# Nanobody substitutions at the surface of an Acinetobacter spore coat protein U domain

The target is a spore coat protein U domain-containing protein from Acinetobacter.

Target sequence: MKGLISLLIIAAAASSAMAHANFCSLGAISERDMRLSTYRKSQAASSFRINCDQSYSIRFTSMNLRSPQGESAVSNGAYKLSTRMWIQGANKSEWNAMLSPNSPGKDNKYVVGVQLLEAPTINTPAGIYRDVVFISLSF

Starting nanobody, numbered sequentially along the chain: QLQLVESGGGLVQAGGSMRLSCAASGSSEKTLWGWHRQAPGKQRELVAAIFKDDRTHDDSVKGRFTISRDNTKNTVYLQMNSLKVEDTAVYYCARHLSYESRGETYWGQGTQVTVSS

Predicted structure:
Amino acid sequence: MKGLISLLIIAAAASSAMAHANFCSLGAISERDMRLSTYRKSQAASSFRINCDQSYSIRFTSMNLRSPQGESAVSNGAYKLSTRMWIQGANKSEWNAMLSPNSPGKDNKYVVGVQLLEAPTINTPAGIYRDVVFISLSF
Amino acid sequence: QLQLVESGGGLVQAGGSMRLSCAASGSSEKTLWGWHRQAPGKQRELVAAIFKDDRTHDDSVKGRFTISRDNTKNTVYLQMNSLKVEDTAVYYCARHLSYESRGETYWGQGTQVTVSS
């Protein structure tokens, strides 16, 4: 019937500028693989911290992103199941855009959430349905 | 219009190395690129993805495969080291477009990689 596993992998925020600066660090990521259950409105979230001694911009995008409002999908080849994603900790929840941290300190917490918008059916091919979230810093 | 052309596949002995290339026209720094593979009888699976300078690799290939890009040549690479027989598959380059394209994925034609024991 279905063997649905949704994996959202938060890529480490390791821009080339961040690697050269060595004054920014990515703290612990609560879940690198956010897994969704196979029912509609199933949710998962992951949090992480970025500690920087200088101002930065942050961008969130995903492999299957369809809108700046966070519409996306988990995919298995050509088959997709719609999702919606959101961002907390930035000045707004806009995907594939340059954002600023919510708070002025050098230690900023972010949360990425995802919700499954459609349940698999008997006609949904079995397999792993996956999306990938990328988090990039710019200075 | 977008054209994706994979190259570099072929036959290789286990333990060997190979580099796949994917040339694209009209790409931008906001493009998310992926390498996927499809082994016989299996669904296509993500191997690695890159966005700007940030990259991720599937756990099955982490430490052995490296995705990279050369913006001056509009080319994405997959360096494959320590190849195993289970890495045998058709490898596809993919361009995962931004929301302006409603999240469409554009696939290359694929290049066969065969790892012999």

All structures and binding effects described here are computed rather than measured.

## CDR contacts around target F134 and R66

The first mutant combines T56->I in CDR2 with S98->T and Y99->S in CDR3. In the starting design, the initial reference, T56 rests on target F134, S98 grazes target L65 and N96, and Y99 lies along the target loop R66–P68. The combination is predicted to impair binding severely and is discarded. No reliable complex emerges, and the three effects cannot be separated.

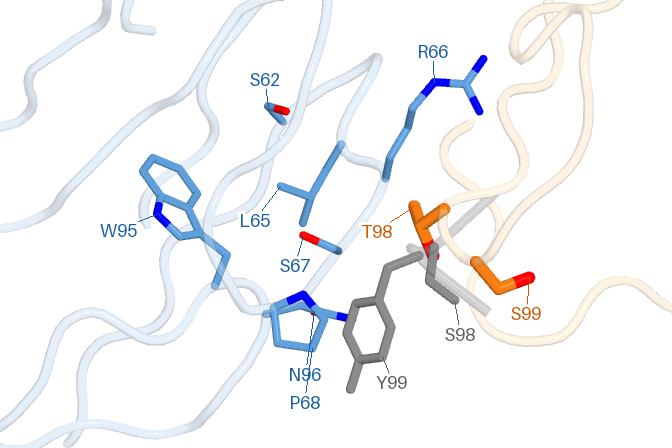
Binder Y99->S and S98->T near target L65–P68 and N96, with old side chains gray, new ones orange and target residues blue. These views use one predicted model apiece and draw its polar contacts as dashes; the text goes by what most predictions agree on, which may be fewer bonds.

The next mutant joins Y99->G to D53->E and D54->V in CDR2. D53 only brushes target S16, whereas D54 contacts target F134 and hydrogen-bonds to S136. It ranks far worse than the reference and has no dependable pose. Losing the tyrosine ring is a plausible cause shared with the first mutant.

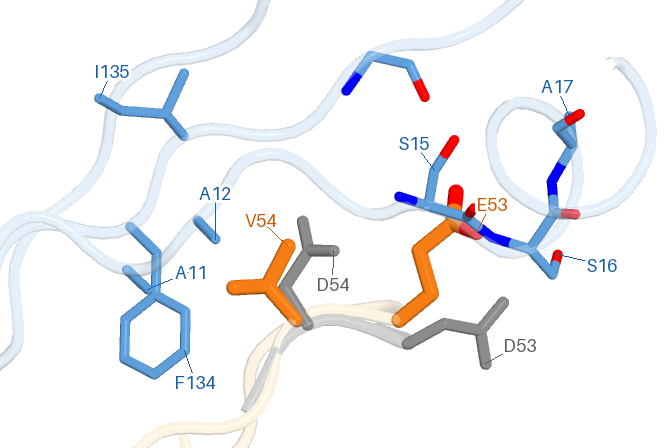
D54->V and D53->E, overlaid on the reference pose, near target A12, S16 and F134.

L32->P alters a CDR1 residue that sits against target M63 and F134. The substitution is predicted to be neutral and is not retained. Proline keeps both contacts and adds target T61 and S62, while elsewhere binder Q43 gains a hydrogen bond to target N76 and binder D54 loses its bond to S136. Such gains and losses may cancel.

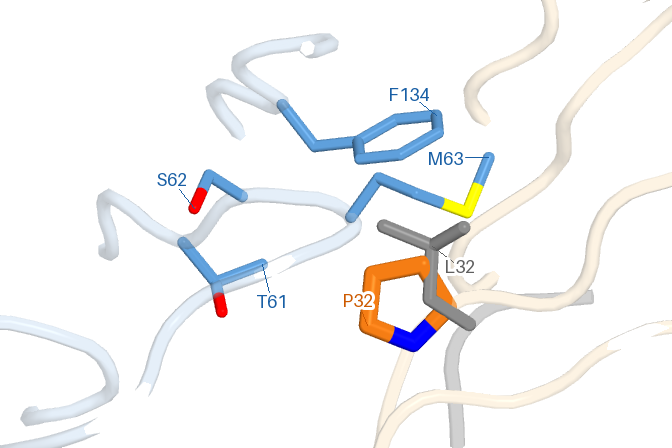
L32->P beside target T61, S62, M63 and F134.

In CDR3, G103->Y and T105->W replace a glycine whose backbone hydrogen-bonds to target K80 and a threonine that skims target N64 and K80. The pair is expected to hurt considerably. The binder can no longer be placed with confidence, perhaps because the rings crowd this edge or the loop needs glycine's flexibility.

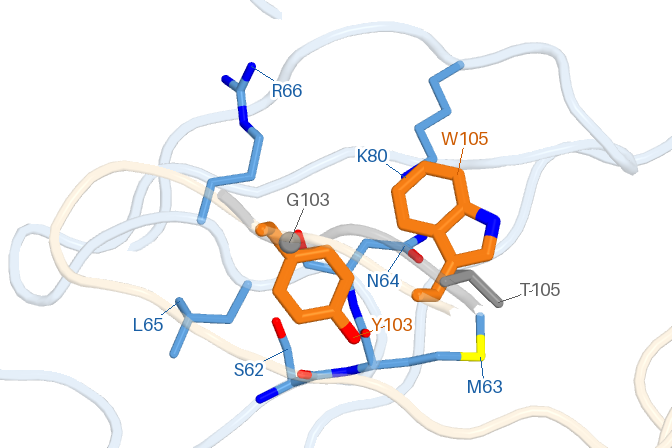
G103->Y and T105->W, overlaid on the reference pose, near target N64 and K80.

D54->N removes the charge beside target F134 and S136, and the accompanying R102->L replaces a CDR3 arginine in marginal contact with target R66. Together they are predicted to be strongly deleterious. The pose is uncertain, and the original contacts do not explain so large an effect.

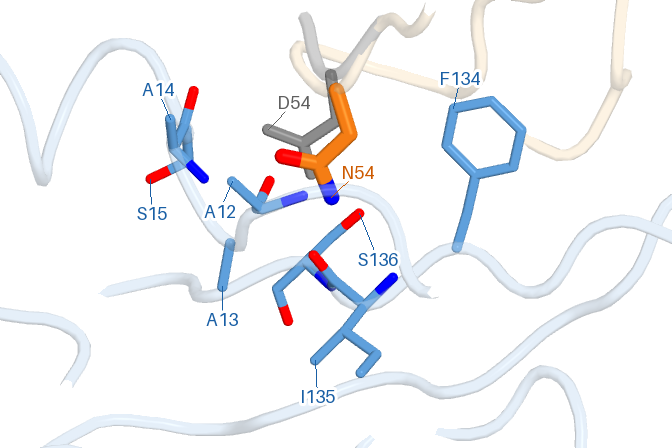
D54->N, overlaid on the reference pose, near target A12–S15, F134 and S136.

## CDR3 along the target's M63–P68 loop

S98->V, made alone, changes the serine at the fringe of target L65 and N96. This mutant ranks far below the reference and yields no credible complex. Since serine contributes little direct contact, its small size or hydroxyl may support the shape of CDR3 in a way that branched valine cannot.

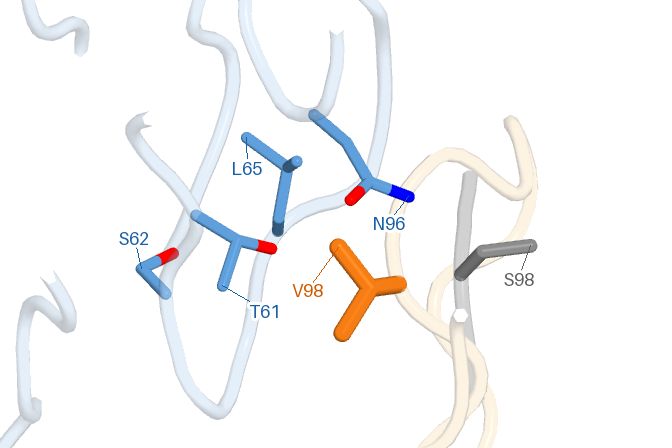
S98->V, overlaid on the reference pose, near target T61, S62, L65 and N96.

Y99->G on its own removes the ring covering target R66, S67 and P68. A large loss of binding is predicted, with no settled pose. The tyrosine probably supplies a broad packing surface for this target loop, and glycine may also loosen CDR3.

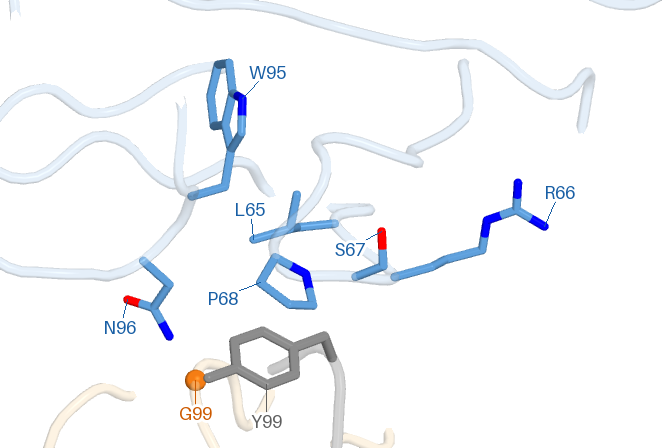
Y99->G, overlaid on the reference pose, beside target L65–P68.

H96->T exchanges the CDR3 histidine that leans on target M63. It is predicted to impair binding sharply. No trustworthy arrangement is found; threonine may simply be too short to reach the target loop.

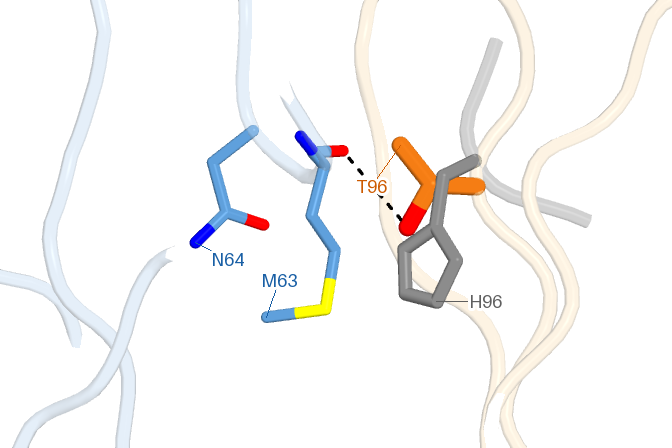
H96->T beside target M63 and N64.

F51->L and Y99->F modify two aromatic residues: F51 in CDR2, which spans target R59, T61 and F134, and the tyrosine on the R66 loop. The mutant ranks much worse and lacks a defined binding mode. Either the flat ring of F51 or the hydroxyl of Y99 could be the important loss.

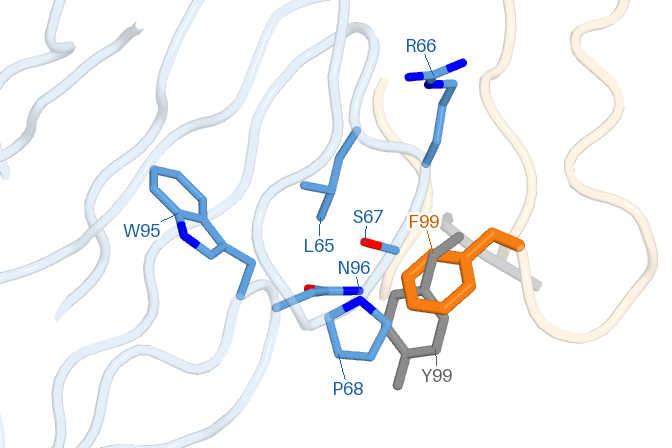
Y99->F, overlaid on the reference pose, near target L65–P68 and N96.

L97->D, Y99->G and R102->G remove that same tyrosine along with side chains that lightly touch target L65 and R66. The set is expected to hurt greatly and gives no reliable pose. Y99->G is damaging enough alone, so little can be inferred about its partners.

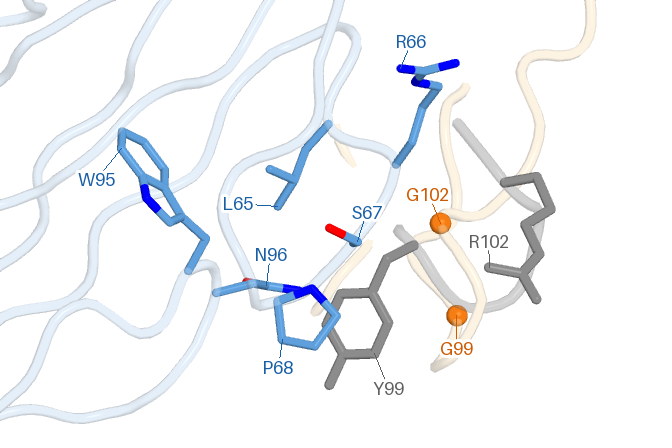
Y99->G and R102->G, overlaid on the reference pose, near target L65–P68.

## Binder positions 32 and 54 on the target's strands

L32->I and D53->E, again made in the starting design, conservatively change the leucine on target M63 and F134 and the aspartate near target S16. This mutant is predicted to improve binding greatly and becomes the reference.

I32 contacts target T61, S62 and F134, and the backbone of E53 hydrogen-bonds to target S15. Binder D54 trades target S136 for A14, while framework Q43 meets target Y79 and R44 forms a backbone hydrogen bond with target G77. These scattered changes suggest that the whole binder settles differently, although neither substitution can be credited alone.

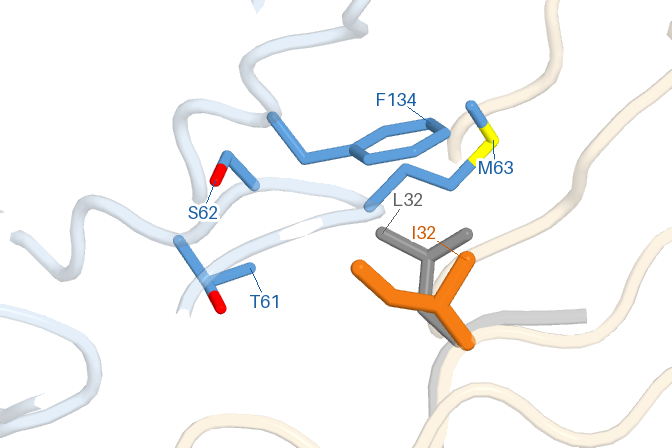
L32->I beside target T61, S62, M63 and F134.

D54->V replaces an aspartate that now touches target A14 and F134 and hydrogen-bonds to S15. The substitution is predicted to be beneficial and is carried forward. Valine nestles against target A12, A13, A14, F134 and S136. Matching this largely nonpolar patch, with no charge to bury, apparently outweighs the loss of hydrogen bonds from binder positions 53 and 54 to S15. Its earlier appearance alongside Y99->G shows how a combination can conceal a useful substitution.

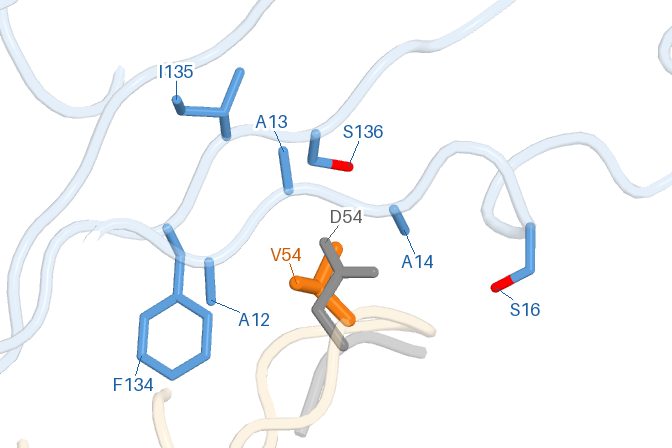
D54->V beside target A12–A14 and F134–S136.

I32->H, V54->T and S98->R are then combined. I32 and V54 flank target F134, and S98 has only a glancing contact with target N96. The result ranks far worse, with no convincing pose. Added polarity around F134 may be unfavorable, or arginine may be too large for position 98.

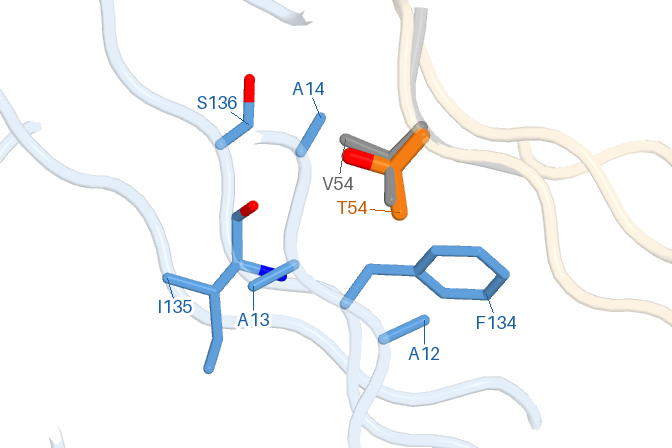
V54->T, overlaid on the reference pose, near target A12–A14 and F134.

I32->M and V54->M change the same flanking pair, while H96->L replaces the histidine on target M63. Binding is predicted to be heavily impaired, and the complex is poorly defined. All three new residues are hydrophobic, which suggests that shape, or a polar group at position 96, matters as well.

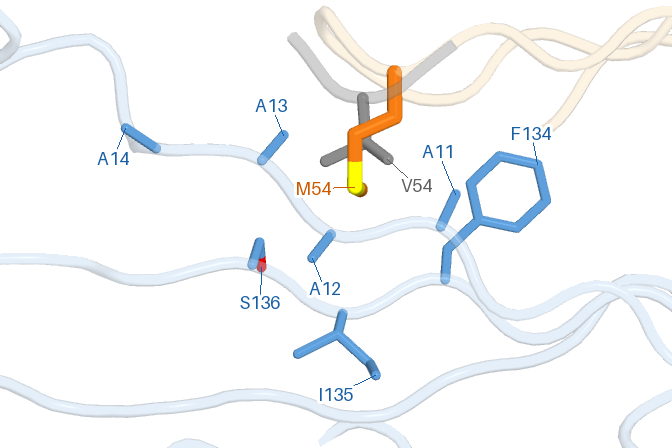
V54->M beside target A11–A14 and F134–S136.

## The surroundings of target R59, M63 and V132

K30->T removes a CDR1 charge close to the similarly charged target R59, and A49->M enlarges a CDR2 residue resting on target F134. The pair is predicted to be strongly deleterious. T30 scarcely reaches the target, while M49 contacts target M63, V132 and F134, and framework L46 loses its contact with M63. Methionine may intrude on an already well-fitted space, though its effect is not isolated.

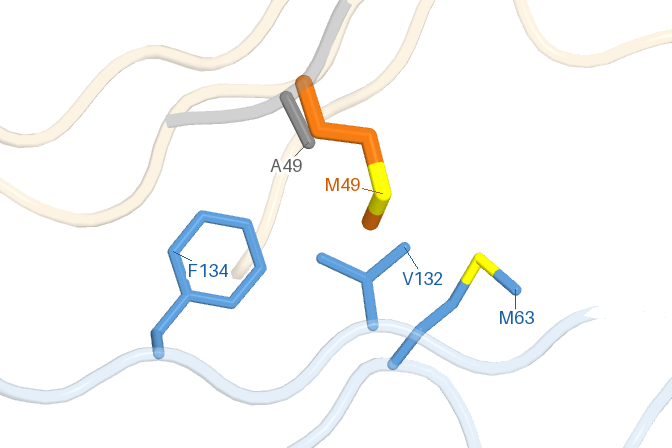
A49->M beside target M63, V132 and F134.

K30->N and K52->D replace two binder lysines near target R59, together with Y99->G, whose tyrosine here covers target L65–P68. The mutant ranks worse and is set aside. N30 and D52 make only faint contacts, G99 forms a backbone hydrogen bond with target L65, and binder S98 bonds to target T61 and S62. These bonds and the reduced repulsion may partly compensate for the missing ring.

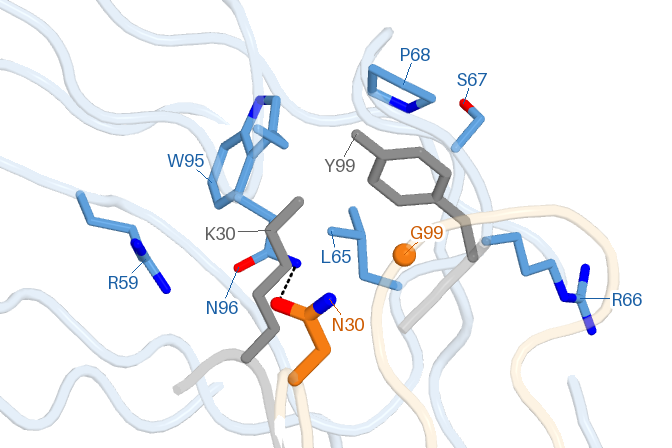
Y99->G and K30->N near target R59, L65–P68 and N96.

I32->W, K52->Y and H96->W put large aromatics in place of the isoleucine on target T61, S62 and F134, the lysine near R59 and the histidine on M63. They are expected to hurt badly. No confident placement results, possibly because the tryptophans overfill the interface.

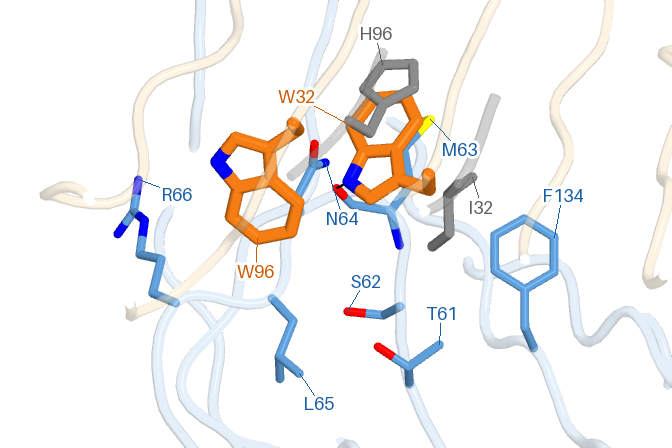
I32->W and H96->W near target T61–R66 and F134.

W33->M, T56->Y and H96->R alter one residue in each CDR. W33 has no persistent target contact, T56 lies on target V132 and F134, and H96 on M63. The mutant is predicted to improve binding and becomes the reference.

R96 hydrogen-bonds to the backbone of target M63 and L65 and lies against N64, a role suited to a long side chain ending in hydrogen-bond donors. Y56 keeps the threonine's partners, probably covering them more fully, while M33 still makes no lasting contact. Binder I32 also gains target M63, and Y99 gains N96. The benefit belongs to the three substitutions jointly.

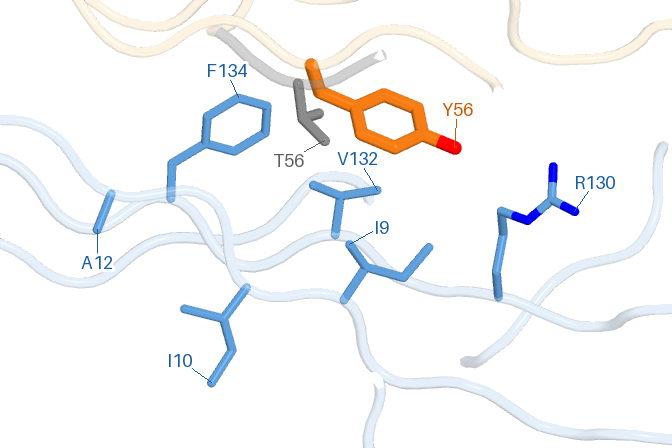
T56->Y near target R130, V132 and F134.

## The assembled interface

The best design carries L32->I, W33->M, D53->E, D54->V, T56->Y and H96->R. It ranks far better than the start and has a confidently modelled interface.

Final sequence: QLQLVESGGGLVQAGGSMRLSCAASGSSEKTIMGWHRQAPGKQRELVAAIFKEVRYHDDSVKGRFTISRDNTKNTVYLQMNSLKVEDTAVYYCARRLSYESRGETYWGQGTQVTVSS

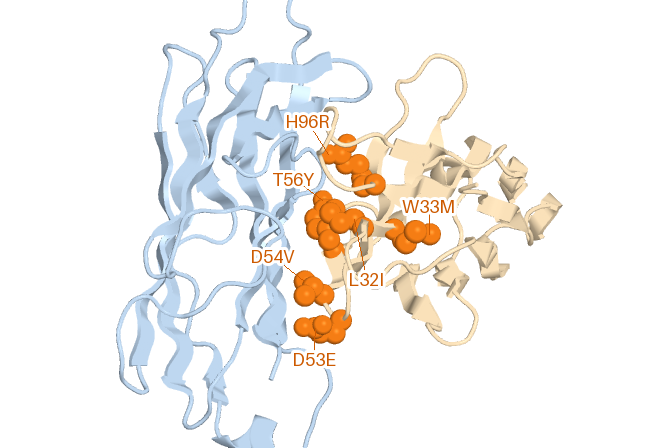
The final complex, with the target pale blue, the binder pale orange and side chains that differ from the start as orange spheres.

The predictions favor a binder that surrounds target F134 with well-fitted nonpolar surfaces: compact isoleucine at 32, valine at 54 beside the target's alanines, and aromatic rings at 51 and 56. Along the target's M63–P68 loop, they favor tyrosine at 99 and a long hydrogen-bond donor such as arginine at 96. Binder L46 on target M63 and a salt bridge from binder D58 to target R130 complete the site, although neither is varied.

Single substitutions give the clearest support for adopting V54, keeping S98 and Y99, and avoiding threonine at 96. Combined substitutions argue more tentatively against added bulk at 32, 49, 103 and 105, and against giving up the Y99 ring even when charge repulsion near target R59 is relieved.